Side-chain replacements in a minibinder against a bacterial pyrophosphokinase

The starting design is a three-helix minibinder of 65 residues. Its target is bacterial 2-amino-4-hydroxy-6-hydroxymethyldihydropteridine pyrophosphokinase, an enzyme of folate synthesis.

Target: MKAYLGIGANLGDRAETLRQALVMLNDHDQIDVLAVSGVYETGPVGVLDQPDFLNATAEIETSLDGKALLDVLLETELHFGRKRIKKWGPRVLDLDILLYGLVLIDEPGLNVPHPYLHLRGFVLHPLCDLIPDAIHPTLERSFRSLLDEVDDGAVHRVDNLMLWHTH

Starting design: QTREEREFEAARRFFEEHRENDDYEAFLSAADPVLATLTTPAAIQALIRLYDRFIREFRRELAAQ

A model of the two together, with the target as the first chain:
């Protein structure tokens, strides 16, 4: 099954964290990282007290079902030391299932396509590096069209930063 | 106080009021009406990021049983 993962980091060496996460995912016997988007950084966002994120999208091939894939993503996040001083504190690495083929999933803690995907500029920008003309399964609109509606100039591509070698 | 600041604060207040909610679907149902009232990109992104923080904590709680 072809799936699309959102990857994000906002603490420490953010690019290296993303690279190491991709290596760890690709080392899993049932996951093959096929391509990774450019890297995007969000500009200042209102009065939220958090560092800026780096975000990218990974295209993978997997034989895991959605729940098993989510479990692998959660294990990968934990490997990067999600130390919980506070429940709502910052996190080192965020991994999400954005799309799982054309499949709709609605289970506790797992919704695919990712909820509010069409409103997330920091997701739509890197996703459109990979599949700009693909159609959102329920909205029946291209991801490029969805990006055009939300693009407010707050999300910028990081020049000369590549996380992965294409095959 | 700008419209962006007012809407951002509304998103923050909603999150603070619901941060102890352990019913994922009840949280999503409560978030949809608030999100629909927001008009500024910064406020929309703020609520979505707060939503994402809640869902990640909820997923971790589910995995730990």
């Amino acid at each position: 099954m072809k799936a699309y993962l959102g990857i994000g980091a906002n603490l420490g060496d953010r690019a290296e964290t993303l690279r190491q996460a991709l290596v760890m995912l690709n080392d899993h016997d049932q996951i093959d990282v096929l391509a990774v988007s450019g890297v995007y950084e969000t500009g200042p966002v209102g009065v939220l007290d958090q560092p800026d994120f780096l975000n990218a999208t990974a295209e993978i091939e997997t034989s895991l079902d959605g729940k098993a894939l989510l479990d692998v993503l959660l294990e990968t996040e934990l490997h990067f030391g999600r130390k919980r001083i506070k429940k709502w504190g910052p996190r080192v690495l965020d991994l999400d299932i954005l799309l799982y083929g054309l499949v709709l999933i609605d289970e506790p803690g797992l919704n695919v396509p990712h909820p509010y995907l069409h409103l997330r500029g920091f997701v739509l920008h890197p996703l459109c590096d990979l599949i700009p003309d693909a159609i959102h399964p329920t909205l029946e609109r291209s991801f490029r069209s969805l990006l055009d509606e939300v693009d407010d100039g707050a999300v910028h591509r990081v020049d000369n930063l590549m996380l992965w070698h294409t095959h | 106080q700008t419209r962006e600041e007012r809407e951002f604060e509304a998103a923050r207040r909603f999150f603070e009021e619901h941060r102890e909610n352990d019913d994922y679907e009840a949280f999503l149902s409560a978030a949809d009406p608030v999100l629909a009232t927001l008009t500024t990109p910064a406020a929309i992104q703020a609520l979505i990021r707060l939503y994402d923080r809640f869902i990640r904590e909820f997923r971790r709680e589910l995995a730990a049983q």

All structures and outcomes here are computed, with nothing measured in a laboratory.

The binder's third helix lies along the target and supplies most of the interface, including salt bridges to both acidic and basic residues. Helix 1 meets the target's loop residues Val47 and Trp88, while helix 2 rests against its Tyr116. Each design below is made from, and compared with, the best so far, called the parent sequence.

1. D52Q replaces Asp52 in helix 3, which forms a salt bridge with target Arg120. As a result, predicted affinity decreases, and the parent sequence stays. The variant cannot be placed reliably, but a neutral amide presumably makes a poorer partner for arginine than a carboxylate does.

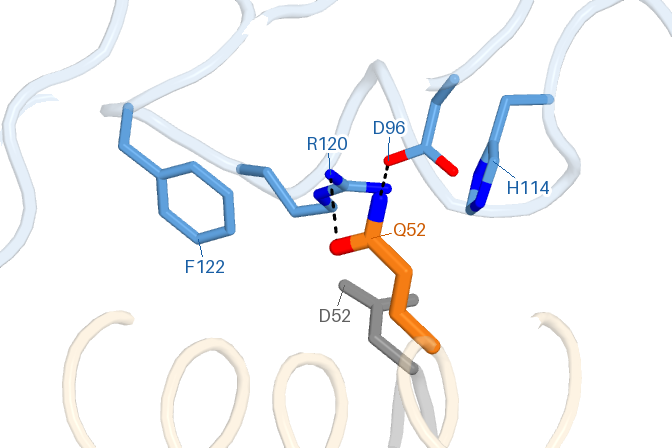
D52Q near target Arg120 and Phe122, with the old side chain gray, the new one orange and target residues blue. Only one of the repeated predictions is pictured each time, with dashes for its possible hydrogen bonds; the text follows the consensus of the predictions, so the two can differ.

2. F8A removes the ring of Phe8 in helix 1, which rests on target Val47. The predicted effect on binding is essentially null, and Phe8 is retained. Alanine still touches Val47, suggesting that the ring is dispensable, although binder Arg49 loses its hydrogen bond to target Thr42.

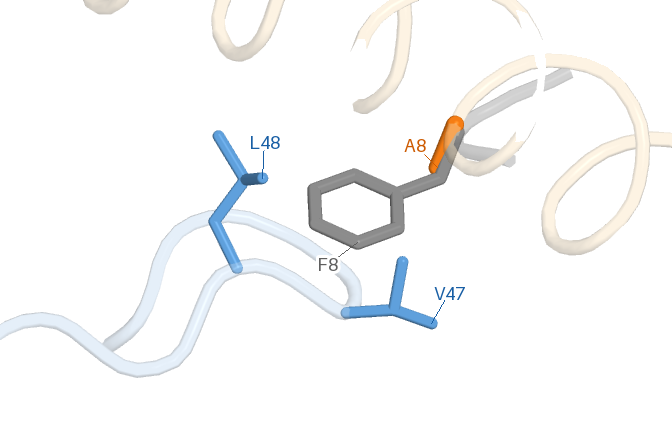
F8A beside target Val47 and Leu48.

3. R59T shortens Arg59 in helix 3, which pairs with target Asp96, lies against Leu70 and Gly109, and hydrogen-bonds to that glycine's backbone. With R59T in place, modelled binding is weaker, so Arg59 stays. No dependable pose emerges, but threonine probably lacks the reach and charge for these interactions.

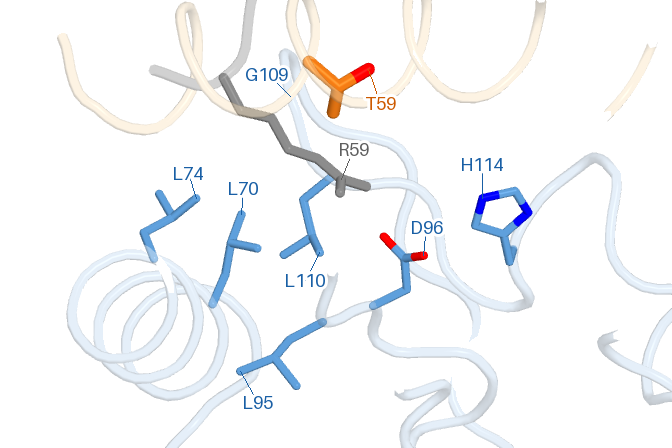
R59T among target Leu70, Asp96 and Gly109.

4. L50V changes Leu50 in helix 3, which only grazes target Leu48. The prediction is that it may make the binder more potent, and it is carried forward. Val50 settles against Leu48, binder Phe15 gains contact with target Val47 and Leu48, and binder Asp22 pairs with target Lys87. Some contacts elsewhere disappear, so the smaller side chain may let the binder reseat itself.

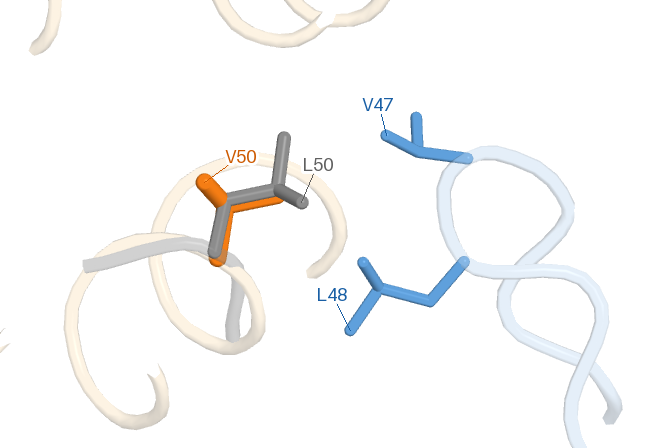
L50V beside target Val47 and Leu48.

5. R53M replaces Arg53 in helix 3, which hydrogen-bonds to the target's Gln50 and Gly89 backbone and lies against its Trp88 and positively charged Arg91. What R53M produces is far tighter predicted binding, and it joins the parent sequence. Met53 nestles against target Leu48 and Trp88, probably relieving charge repulsion while supplying a flexible nonpolar surface.

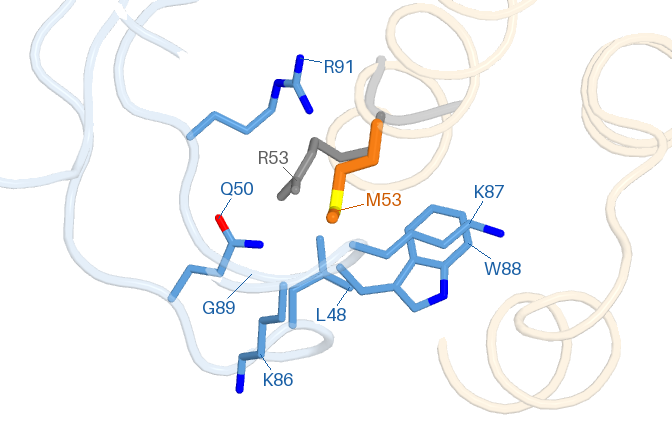
R53M among target Leu48, Trp88 and Arg91.

6. R19M/R56K alters two arginines. Loop residue Arg19 touches target Trp88 and makes a backbone hydrogen bond to it, while Arg56 in helix 3 forms salt bridges with target Glu77, Asp94 and Asp96. According to the prediction, the pair likely diminishes binding, and neither is kept. Met19 still touches Trp88 without the hydrogen bond, and Lys56 retains only the Glu77 bridge. Lysine may span the acidic cluster less well, but the two effects cannot be separated.

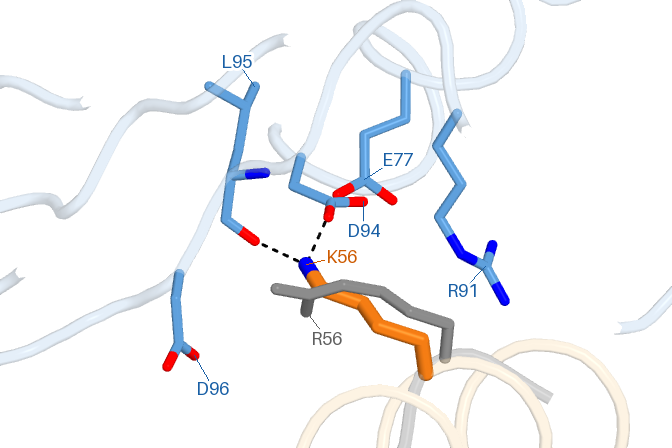
R56K facing target Glu77, Asp94 and Asp96.

7. Q45R replaces Gln45 in helix 3, which hydrogen-bonds to the backbone of target Leu119. Computed affinity holds, and the parent sequence is unchanged. Arg45 pairs with target Asp152 instead, apparently an even trade.

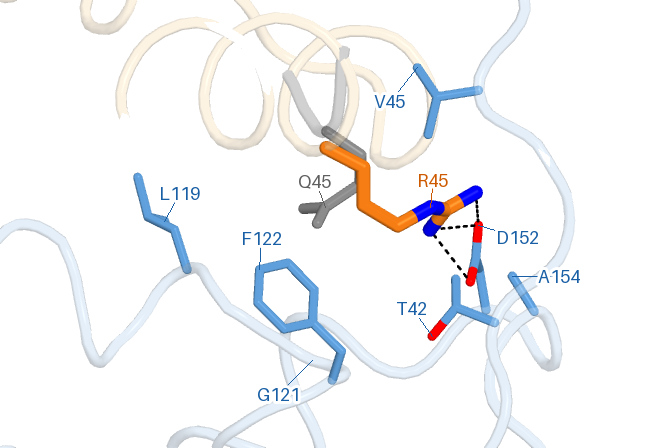
Q45R near target Leu119 and Asp152.

8. F15L changes Phe15 in helix 1, whose ring contacts target Val47, Leu48 and Trp88. The predicted effect on binding is strongly unfavorable, and Phe15 stays. The variant's placement is uncertain, but leucine may be too small to join these two target loops as the ring does.

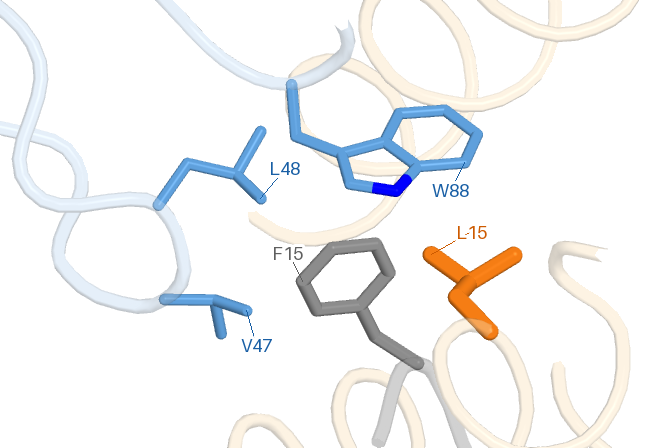
F15L laid onto the earlier design's pose, beside target Val47, Leu48 and Trp88.

9. E57D shortens Glu57 in helix 3, which pairs with target Arg84 and lies along Lys87 and Trp88 in the same loop. With E57D in place, modelled binding is far weaker, and the replacement is dropped. Asp57 keeps the salt bridge but loses the packing, and binder Tyr24 lets go of target Lys87. Length therefore seems to matter even when charge is preserved.

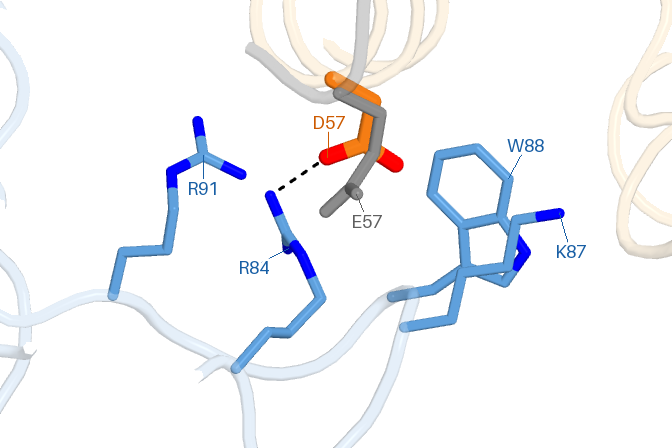
E57D beside target Arg84, Lys87 and Trp88.

10. R49Y replaces Arg49 in helix 3, which hydrogen-bonds to target Thr42 and touches target Phe53 and Phe122. It is expected to make the binder less potent, so Arg49 stays. Tyr49 contacts target Val45, Leu48 and Phe53 and hydrogen-bonds to target Gln50. These contacts may not repay the loss of Thr42 and Phe122 as partners.

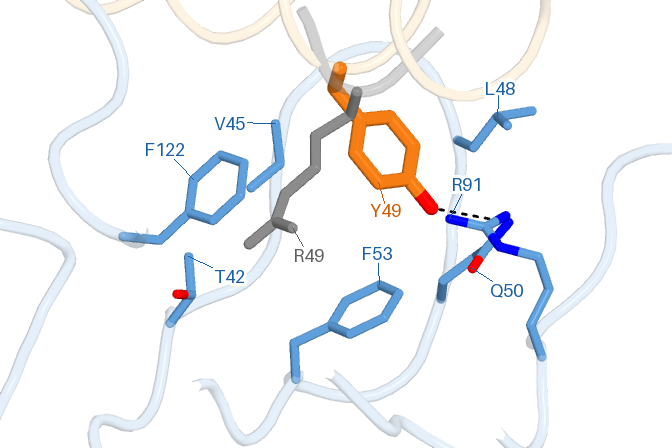
R49Y among target Thr42, Gln50, Phe53 and Phe122.

11. Y24F removes the hydroxyl from Tyr24 in helix 2, which touches and hydrogen-bonds to target Lys87. What it produces is far weaker predicted binding, and it is set aside. Phe24 has no lasting contact with the target, suggesting that the hydroxyl helps secure this edge of the interface.

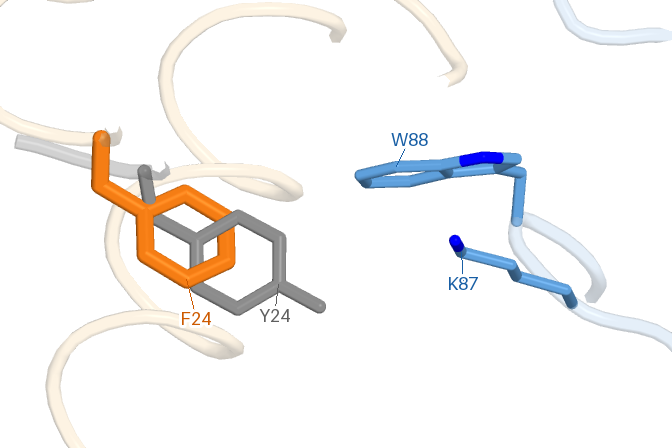
Y24F near target Lys87 and Trp88.

12. D52I puts a branched hydrocarbon in place of Asp52, the partner of target Arg120. By the prediction, it likely diminishes binding greatly, and Asp52 stays. There is no trustworthy pose to inspect. Both glutamine and isoleucine remove the charge, and isoleucine may cost more because it cannot hydrogen-bond either.

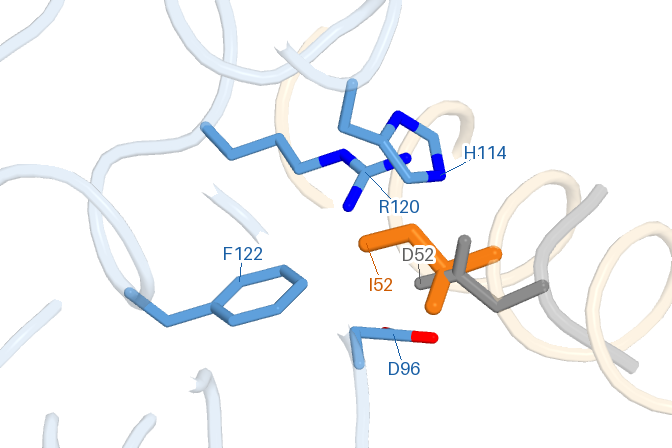
D52I near target His114, Arg120 and Phe122.

13. I55L/R60Y changes two helix 3 residues: Ile55, which brushes target His114, and Arg60, which sits near the like charge of target Arg84. As a result, predicted affinity increases, and both enter the parent sequence. Leu55 rests on target Gly109, while Tyr60 hydrogen-bonds to target Glu77 and touches neighboring Leu78. Better packing and less repulsion could both contribute, and neither replacement can be credited alone.

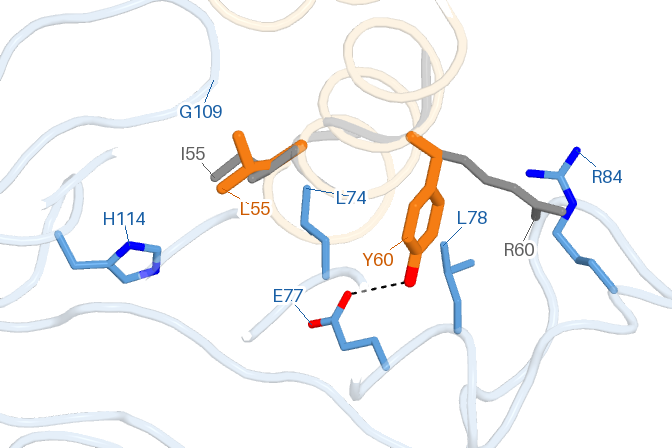
I55L/R60Y among target Glu77, Leu78, Arg84 and Gly109.

14. Y24F/D32P alters helix 2, where Tyr24 hydrogen-bonds to target Lys87 and Asp32 to target Tyr116. The computed effect on binding is unfavorable, and the pair is dropped. Phe24 now lies against target Lys87 and Trp88, Pro32 only skims Tyr116, and neither hydrogen bond survives. Their loss is a plausible cause, and proline may also strain the helix, though its share is unknown.

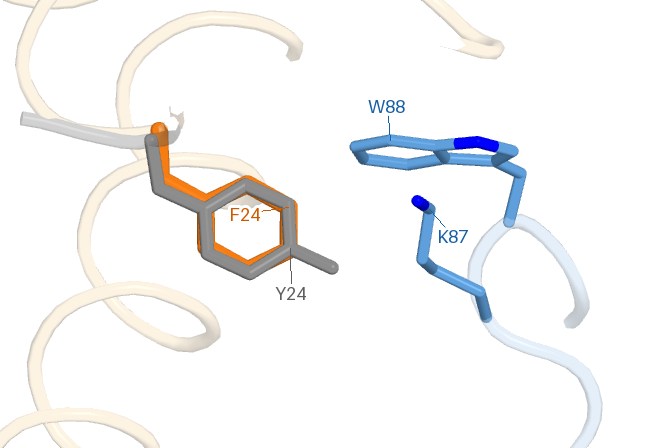
Y24F beside target Lys87 and Trp88.

15. Q45R returns in the updated parent sequence, where Gln45 still bonds to the backbone of target Leu119. With it in place, modelled binding is weaker, so Gln45 stays. Arg45 again pairs with target Asp152 and also touches target Ala154, while binder Arg56 loses its bridge to target Asp96. The local contacts do not explain the difference from design 7, though that distant loss might contribute.

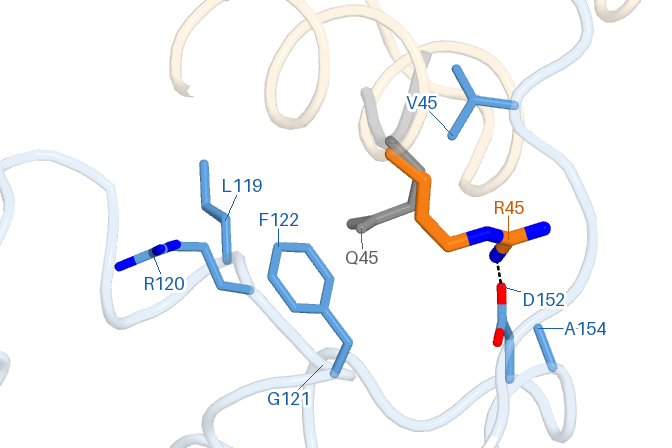
Q45R near target Leu119, Asp152 and Ala154.

16. D22S replaces loop residue Asp22, which forms a salt bridge with target Lys87. The prediction is that it may leave the binder less potent, and it is not kept. Ser22 finds no stable partner, probably because it lacks the charge that attracts lysine.

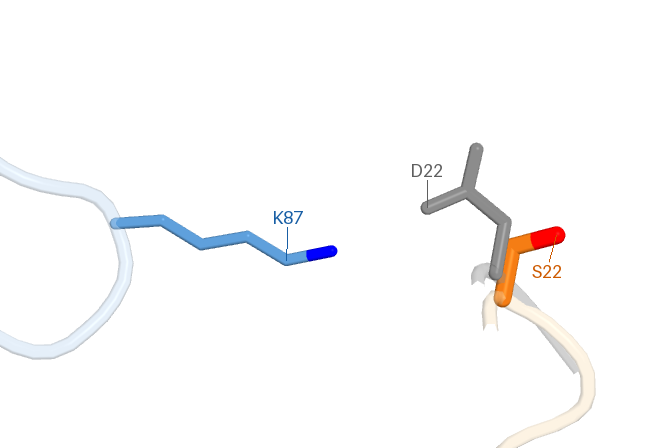
D22S beside target Lys87.

17. I48V trims Ile48 in helix 3, which sits against target Leu119, Arg120 and Phe122. What it produces is essentially unaltered predicted binding, and Ile48 is retained. Valine loses Leu119 but keeps Arg120 and Phe122, which appears to be enough.

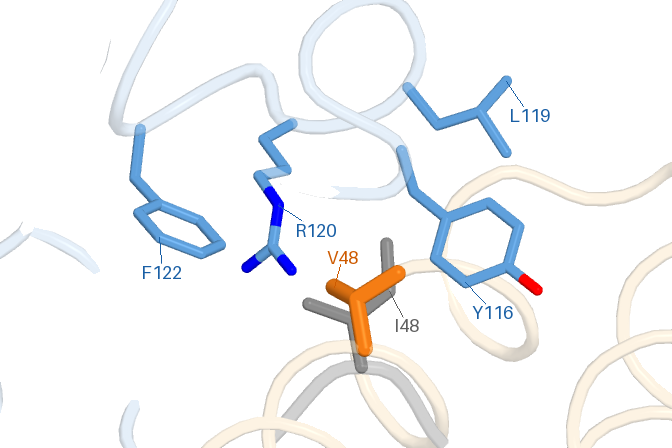
I48V among target Leu119, Arg120 and Phe122.

18. A46G removes the methyl group of Ala46 in helix 3, which touches target Gly46. As modelled, it likely has no effect on binding, and the parent sequence stands. The new glycine just grazes target Val47, and contacts shift elsewhere, suggesting that the methyl contributes little.

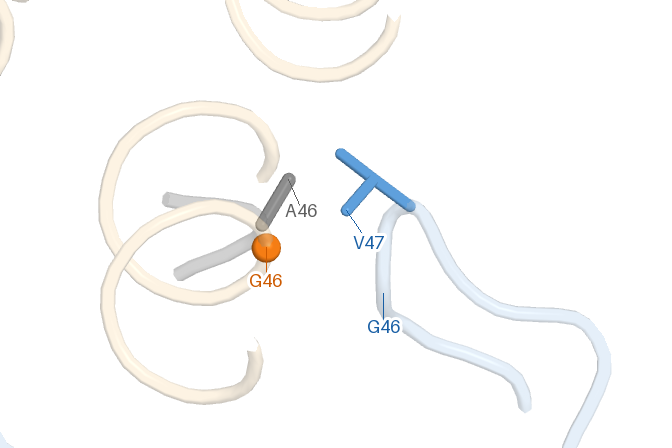
A46G beside target Gly46 and Val47.

The best design overall is design 13, carrying L50V/R53M/I55L/R60Y. Its interface is confidently modelled, and it is predicted to bind far better than the starting design.

Final sequence: QTREEREFEAARRFFEEHRENDDYEAFLSAADPVLATLTTPAAIQALIRVYDMFLREFRYELAAQ

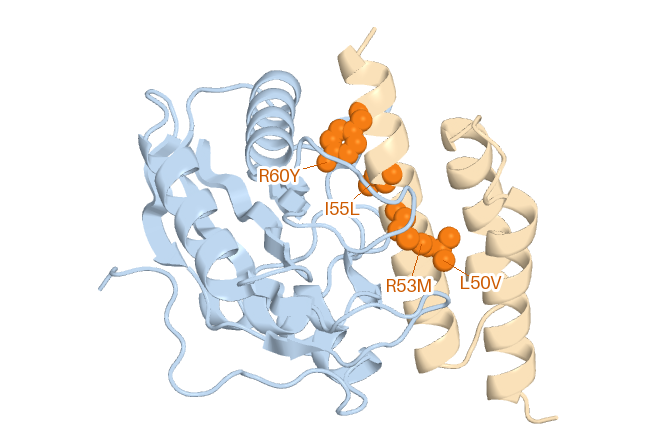
The final complex, with the target pale blue, the binder pale orange and the side chains that differ from the start as orange spheres.

The predictions favor a binder that covers the target's Val47, Leu48 and Trp88 with nonpolar side chains: an aromatic ring at binder position 15, a compact valine at 50 and methionine at 53. Further along helix 3, they favor Leu55 and Tyr60 as a pair.

Around that packing, they favor matched charges with enough reach. Binder Asp52 meets target Arg120, binder Glu57 meets target Arg84 while lying against Trp88, and binder Asp22 and Tyr24 hold target Lys87. Binder Arg59, and possibly Arg56, suits the acidic patch around target Asp96. Binder Arg49 and Gln45 are worth keeping over the alternatives tried, whereas positions 8, 46 and 48 each tolerate a smaller residue.

The predictions argue against putting a positive charge at binder position 53 beside target Arg91, neutralizing binder Asp22 or Asp52, shrinking its Phe15, Glu57 or Arg59, or removing the hydroxyl of its Tyr24.